User: A tyrosine sits among the helices of my target site, on a DUF4168 domain-containing protein from Croceimicrobium. I have a 64-residue minibinder for it.

Target: MRNFLLLLFVLPFWAQAQNSEAYSDKDLQNYLALSKAINEARREAADYAHRMQAELQISDEQMGQTMAALKERGSWEALRPDLDSNFAERFNELMTYRATLKERLKENLQKELSALGWSDDFYQHLVLTIQADPKLQERLIQVSKTEEQSE

Starting binder: MKEIKRKVWDSYSEEEKKEYLAAFFLYFDGSEAYIGFDEEDIDEYIDELVIFAIDYRILKAIKA

The two are predicted to dock like this:
């Protein structure tokens, strides 16, 4: 009688990594901290980009119109001759600055993952598993409420 | 993994996609700047965009 329950559920460790129970509450706590840090960094970068846009005297309307024109023409080289030269220089400076911010966001993510000991594959599988699993989402919400009370 | 992310993106409604693109690129409320994005543009950003969209949805759900 002692061992029939044990026969039912001995799974290899790595097989369990494919479902919601493969992730500890610590993994979920780390994910929340990481997600919060990534979102804060992205918002900060966006604020820098919008301040630079304002300093370069590029309105949101001009930004939208120029992006649409760029898409229609297929390249910056094709579009630039049709723009006022002063505006073209300011727009190019803005886009170069935004590209720099994007590079910094990628570097920041890699730094944060390295600090956790997480590979890029581990992080991406965790995110996609959270997306696909309502029970893991409920656990994540519960962990977030506990963490909010402690913070 | 790109195929899975594309499936997730394609599962969003048009209204959700608009919201996520605007938030991802931080355009002002009601901007139509995303209208210039086609499938090739989405492919360029798909890895970052879908992770952002999932995180964005989760953070909205947690926000009381």
């Amino acid at each position: 009688m002692r061992n029939f329950l044990l026969l039912l559920f001995v799974l290899p460790f790595w097989a369990q990594a494919q479902n919601s129970e493969a992730y500890s509450d610590k993994d979920l706590q780390n994910y929340l901290a990481l997600s919060k840090a990534i979102n804060e960094a992205r918002r900060e970068a966006a604020d820098y980009a919008h301040r630079m846009q304002a300093e370069l005297q590029i309105s949101d309307e001009q930004m939208g119109q120029t992006m649409a024109a760029l898409k229609e023409r297929g390249s910056w080289e094709a579009l630039r001759p049709d723009l006022d030269s002063n505006f073209a220089e300011r727009f190019n400076e803005l886009m170069t600055y935004r590209a720099t911010l994007k590079e910094r966001l990628k570097e920041n993510l890699q730094k944060e993952l390295s600090a956790l000991g997480w590979s890029d594959d581990f992080y991406q599988h965790l995110v996609l598993t959270i997306q696909a699993d309502p029970k893991l989402q409920e656990r994540l919400i519960q962990v977030s409420k506990t963490e909010e009370q402690s913070e | 993994m790109k195929e899975i992310k594309r499936k997730v993106w394609d599962s969003y409604s048009e209204e959700e996609k608009k919201e996520y693109l605007a938030a991802f690129f931080l355009y002002f409320d009601g901007s139509e700047a995303y209208i210039g994005f086609d499938e090739e543009d989405i492919d360029e950003y798909i890895d970052e965009l879908v992770i952002f969209a999932i995180d964005y949805r989760i953070l909205k759900a947690i926000k009381a």

Reply: That is the target's Tyr31, which meets the binder's third helix. All structures and binding effects here are computed by a model, not measured. Each variant is compared with the baseline, the best design so far.

User: If the baseline acquires I54L, D55Q and L59W, which way does binding move?

Reply: Sharply downward, the model predicts. These third-helix residues originally touch the target's Val127 and Gln131 (from position 54), Tyr31 (from 55) and Asn39 (from 59). The variant has no reliable pose, and no single edit can be blamed.

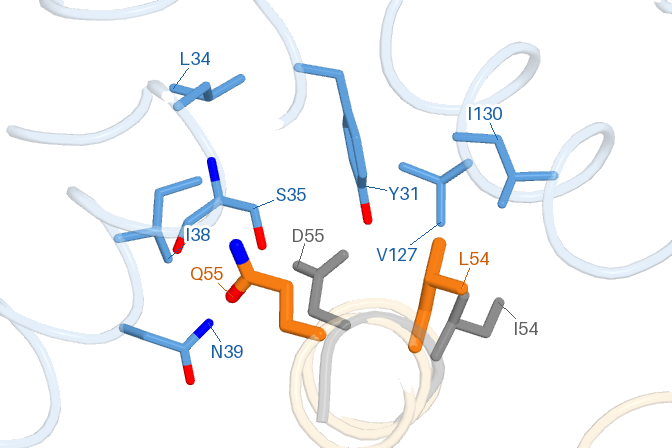
D55Q and I54L laid onto the earlier pose near the target's Tyr31 and Val127, with old side chains gray, new ones orange and target residues blue. These views use one predicted model apiece and draw its polar contacts as dashes; only those that persist from model to model count as bonds in the text.

User: What does I54V do to the strength of the complex?

Reply: It is predicted to strengthen it. Valine keeps isoleucine's contacts with the target's Val127 and Gln131 and adds Ile130, while the binder's Tyr12 gains a hydrogen bond to Gln131. The smaller side chain may let the helix settle closer. This becomes the baseline.

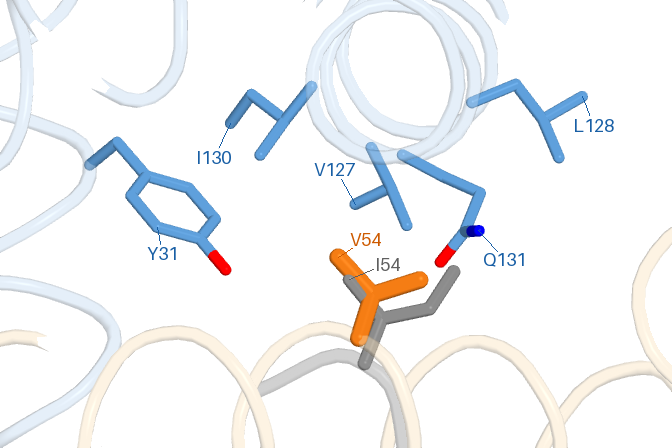
I54V beside the target's Val127, Ile130 and Gln131.

User: Would S31F leave the binder binding any differently?

Reply: Essentially no differently, by prediction. The loop serine has no lasting contact. Phenylalanine reaches the target's Met63 and Met67, but the binder's Gly36 loses its backbone hydrogen bond to the target's Lys71, perhaps cancelling the gain. The baseline stays.

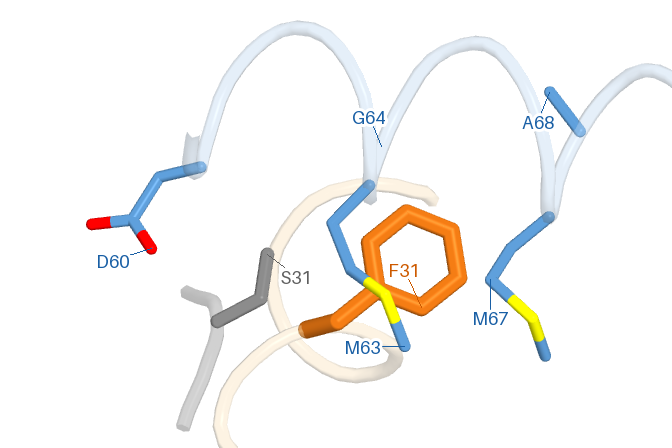
S31F near the target's Met63 and Met67.

User: Is V54K worth synthesizing for tighter binding?

Reply: No, predicted binding is far worse. Valine nestles against the target's Val127, Ile130 and Gln131, whereas lysine yields no dependable pose. A long, charged side chain probably suits this largely nonpolar spot poorly.

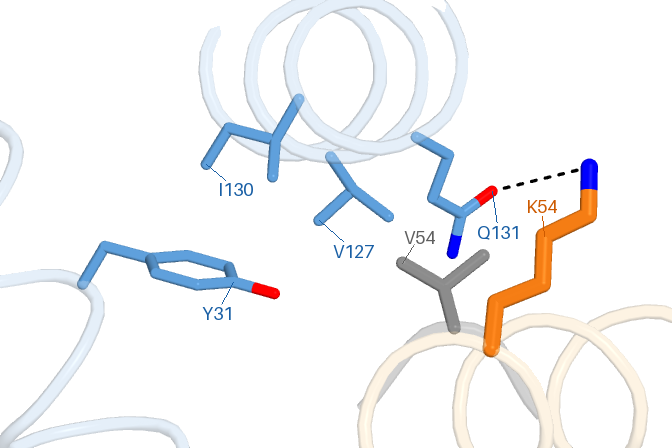
V54K with the target's Val127, Ile130 and Gln131.

User: Suppose the baseline takes I4A. Where does binding go?

Reply: Downward, in the model. The first helix's Ile4 rests on the target's Leu128, a contact alanine seems too short to keep. The binder shifts, and its Val54 loses the target's Ile130, so Ile4 may help position the third helix.

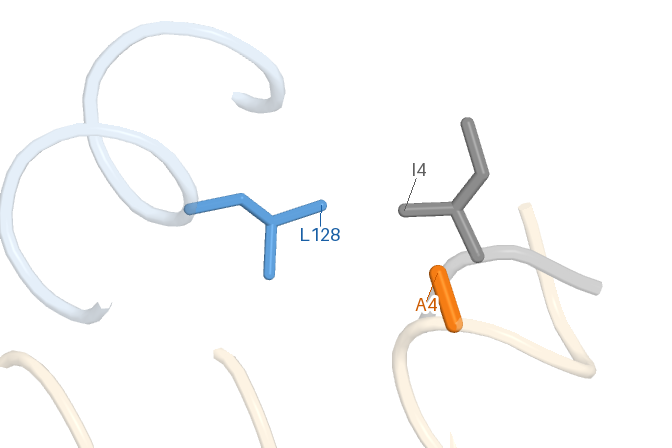
I4A opposite the target's Leu128.

User: How does V50Y affect the complex?

Reply: It is expected to weaken it. This third-helix valine only grazes the target's Leu128. Tyrosine lies against Val127 and Leu128, and the binder's Leu26 picks up the target's Ala45. These added contacts do not explain the loss.

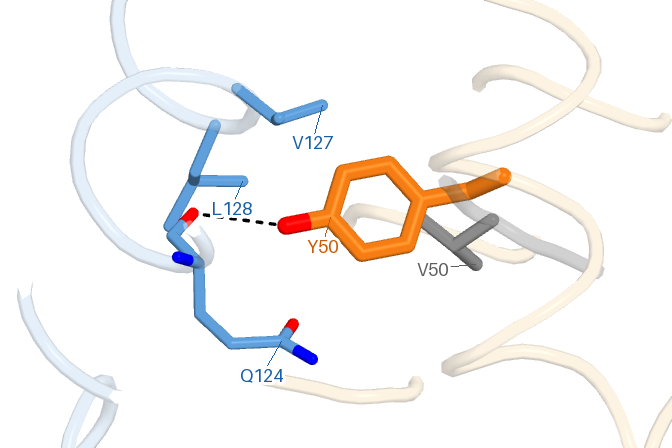
V50Y near the target's Val127 and Leu128.

User: Would E48H bind any differently?

Reply: Yes, much more weakly, by prediction. The third helix's Glu48 only brushes the target's Lys106 in the baseline, though it pairs with Lys102 in the starting design. Histidine leaves no credible pose, so negative charge near these lysines may matter.

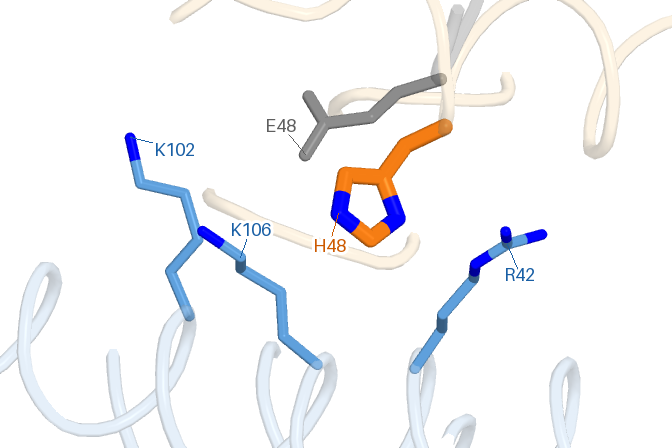
E48H with the target's Arg42, Lys102 and Lys106.

User: Is R57G worth making?

Reply: No, it is predicted to bind worse. Arginine hardly reaches the target's Gln131, and glycine makes no lasting contact. That small change explains little, but glycine's flexibility may destabilize the third helix.

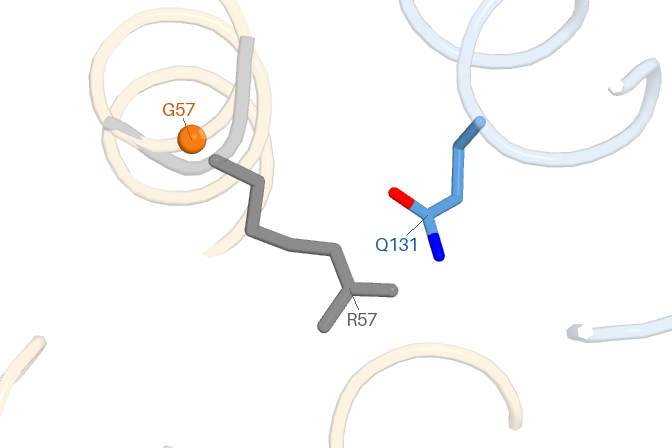
R57G near the target's Gln131.

User: With D29Q, D38Q and V54L together, which way does binding go?

Reply: Steeply downward in the prediction. In the binder's loop, Asp29 has no regular partner, while Asp38 forms a salt bridge with the target's Lys71. The edits remove both charges and enlarge the closely packed Val54. No reliable pose emerges, and their effects cannot be separated.

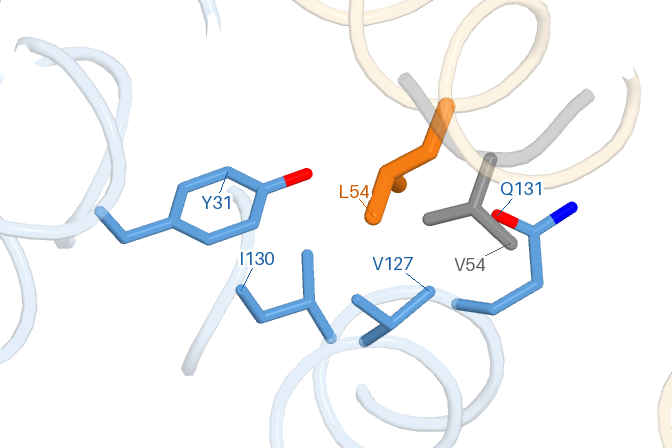
V54L beside the target's Val127, Ile130 and Gln131.

User: What do A33L, V54F and L59E do to the complex?

Reply: They greatly weaken it, according to the model. The binder's loop residue Ala33 has no stable contact, but Val54 sits against the target's Val127, Ile130 and Gln131, and Leu59 against Asn39. The variant finds no convincing pose. Bulk at 54 or charge at 59 could be responsible, but neither is isolated.

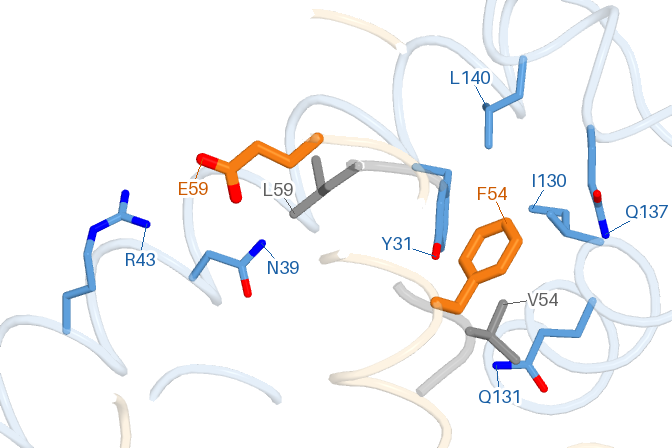
V54F and L59E with the target's Tyr31, Asn39, Ile130 and Gln131.

User: Would D55M change how it binds?

Reply: Yes, predicted binding is much stronger. Aspartate hydrogen-bonds to the target's Ser35, whereas methionine lies against Ser35 and Ile38. The binder's Phe24 also gains a backbone hydrogen bond to the target's Arg42. A longer, uncharged side chain may avoid the cost of partly burying a charge. This is the new baseline.

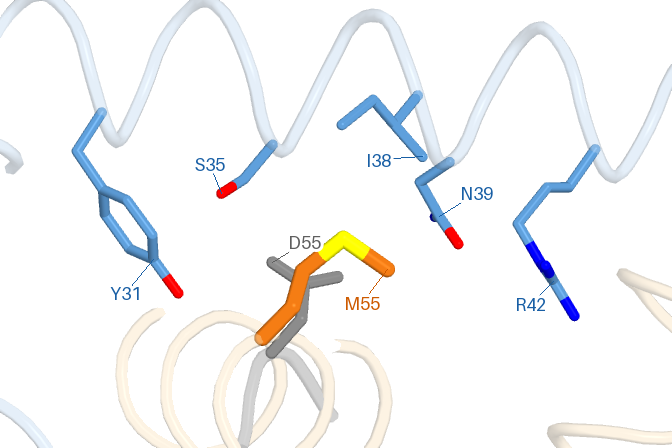
D55M beside the target's Ser35 and Ile38.

User: Does L59K merit synthesis?

Reply: No, it is expected to bind far worse. Leucine covers the target's Ser35 and Asn39, and lysine gives no trustworthy pose. It may sacrifice that packing while bringing positive charge near the target's Lys36.

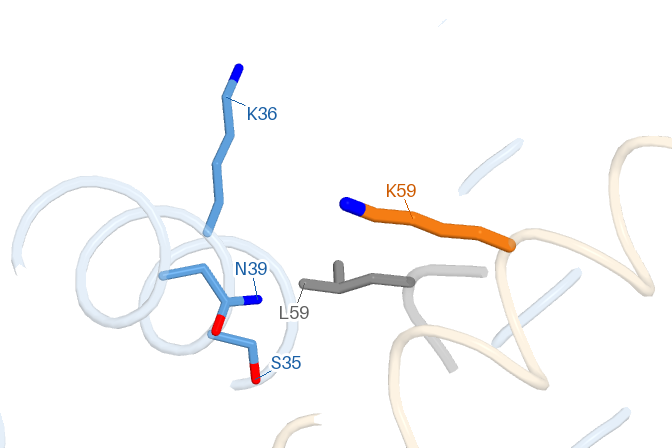
L59K with the target's Ser35, Lys36 and Asn39.

User: If the baseline acquires I62V, where does binding move?

Reply: Probably nowhere; the prediction stays flat. At the third helix's end, valine keeps the target's Ser144 but gives up Ile141. The binder's Ile58 gains the target's Tyr31, while its Phe24 loses the bond to Arg42. The changes may balance, and the baseline keeps isoleucine.

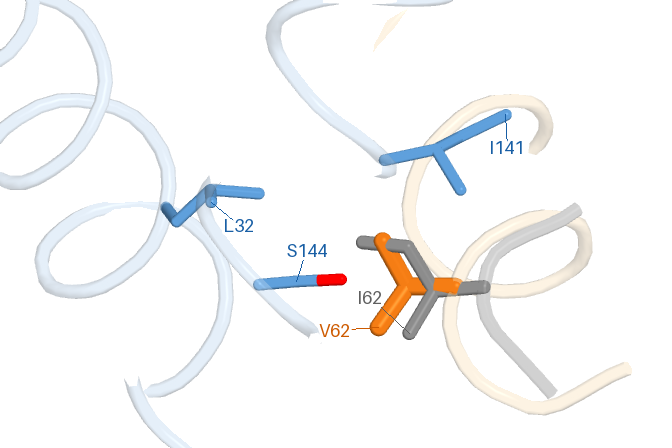
I62V near the target's Ile141 and Ser144.

User: What does S31F do on this baseline?

Reply: Nothing notable to predicted binding. Serine just skims the target's Arg98, and phenylalanine finds no lasting partner, not even the methionines it reached earlier. The edit is not kept.

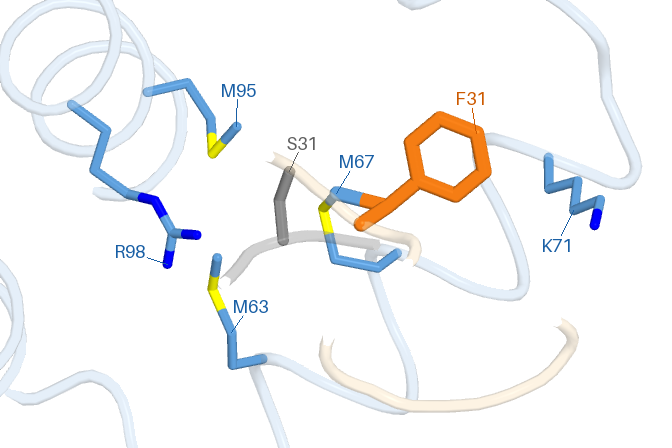
S31F with the target's Met63, Met67 and Arg98.

User: Would M55Q bind any differently?

Reply: Essentially no, the model suggests. Glutamine keeps the target's Ser35, loses Ile38 and hydrogen-bonds to Arg42, while the binder's Glu32 gains a salt bridge to the target's Arg98. Since a polar residue does about as well, methionine's advantage over aspartate probably reflects length or neutrality more than greasiness. Methionine stays.

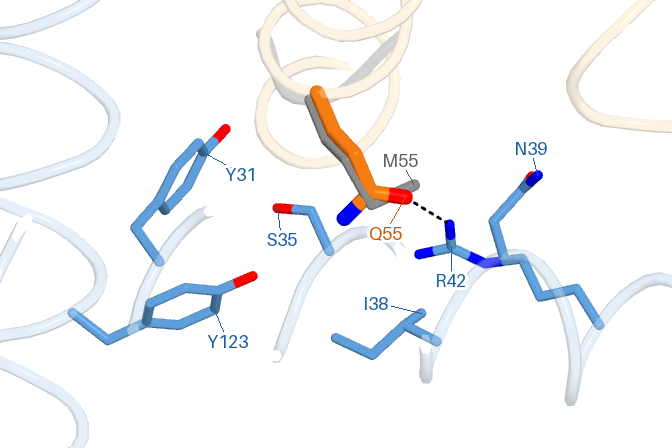
M55Q beside the target's Ser35, Ile38 and Arg42.

User: Is V54I worth synthesizing?

Reply: No, predicted binding falls a long way. The restored isoleucine holds the target's Val127 and Gln131 but not Ile130, and the binder's Asp38 loses its salt bridge to the target's Lys71. One extra methyl group seems enough to disturb the fit.

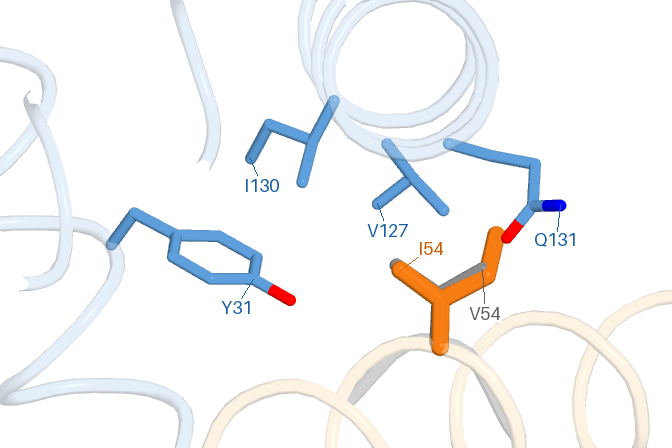
V54I with the target's Val127, Ile130 and Gln131.

User: Suppose the baseline takes F28A, S31F and F52L. Which way does binding move?

Reply: Upward, in the prediction. In the loop, position 28 trades the target's Arg42 and Lys102 for a faint touch on Ala46, and Phe31 now meets the target's Asp60. On the third helix, position 52 lets go of Arg42.

The binder shifts. Its Phe24 moves its backbone hydrogen bond from the target's Arg42 to Lys102, and its Phe25 forms one to Arg98. Its Leu26 gains the target's Ala45, while its Ile51 loses Val127. Trimming two aromatics may permit this reseating, but no edit earns individual credit. All three enter the baseline.

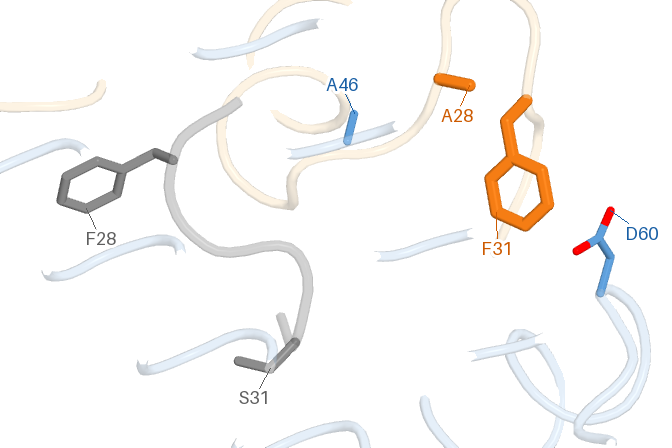
F28A and S31F near the target's Ala46 and Asp60, with the old binder laid onto the new pose.

User: What does L26F do to the complex?

Reply: It is predicted to weaken it. This loop leucine fits among the target's Ala45, Ala46, Lys102 and Leu105. Phenylalanine keeps them and adds Leu101, but the binder's Tyr34 loses the target's Gly64 and Ala68, and its Glu48 loses the salt bridge to Lys102. The ring may displace the loop.

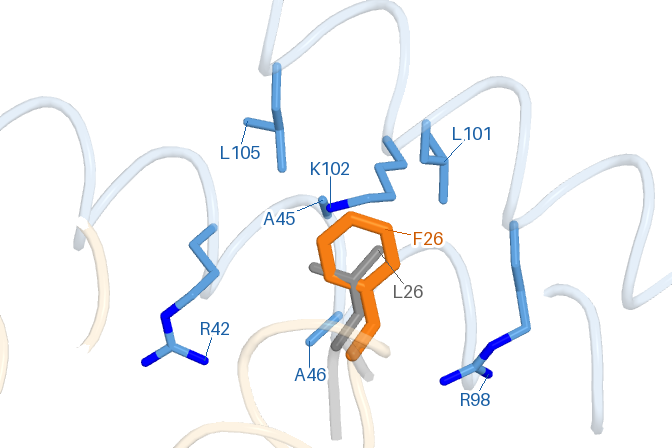
L26F among the target's Ala45, Ala46, Leu101, Lys102 and Leu105.

User: Would L26D bind any differently?

Reply: Yes, far more weakly in the model. Aspartate abandons leucine's packing and only grazes the target's Arg42 and Ala46. Also lost are the binder's Phe24 bond to Lys102, its Asp29 salt bridge to Arg43 and its Tyr34 contact with Gly64. A short, charged group probably cannot fill this mostly nonpolar pocket.

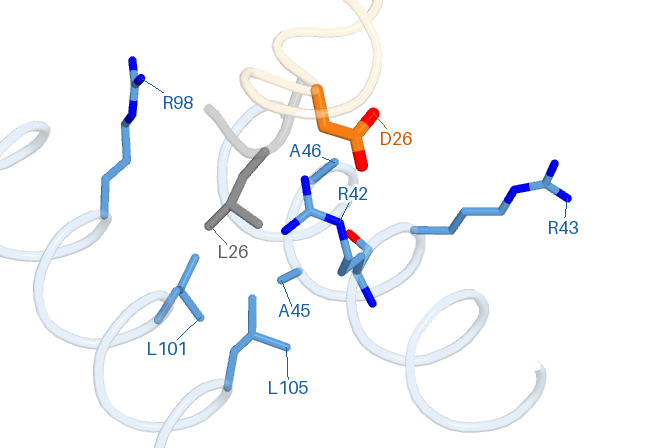
L26D with the target's Arg42, Ala45, Ala46 and Leu105.

User: Which design comes out best?

Reply: The one carrying F28A, S31F, F52L, I54V and D55M. It has a confidently modelled interface and is predicted to bind far better than the starting design.

Final binder: MKEIKRKVWDSYSEEEKKEYLAAFFLYADGFEAYIGFDEEDIDEYIDELVILAVMYRILKAIKA

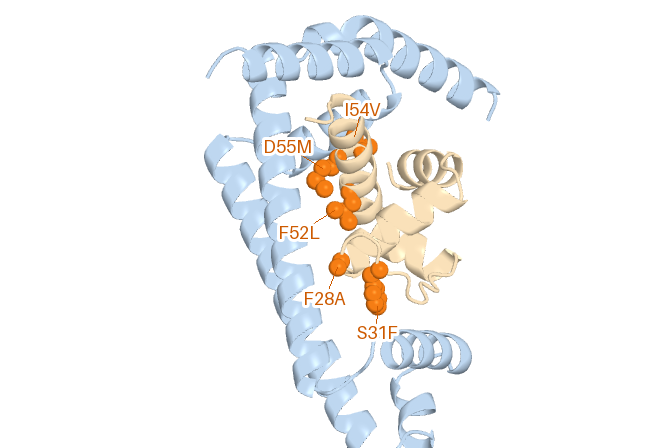
The final complex, with the target pale blue, the binder pale orange and side chains that differ from the start as orange spheres.

User: So what does this target want from a binder?

Reply: The predictions favor a close-fitting third helix: a small valine at 54 against the target's Val127, Ile130 and Gln131, an uncharged methionine or glutamine at 55 by Ser35, and leucine at 59 by Asn39. The binder's Ile58 also packs on the target's Tyr31, though it is never varied. Elsewhere they favor isoleucine at 4 against the target's Leu128, and leucine at 26 between Ala46 and Leu105. Acidic residues at 38, 41 and 48 pair with the target's Lys71 and Lys102, although only Glu48 is tested alone. Binder positions 31 and 62 look tolerant.

They disfavor anything larger than valine at 54, lysine at 59, aspartate at 26 or 55, histidine at 48, alanine at 4 and glycine at 57. Aromatic rings at 26 or 50 add contacts yet lower predicted binding, so fit appears to matter more than bulk.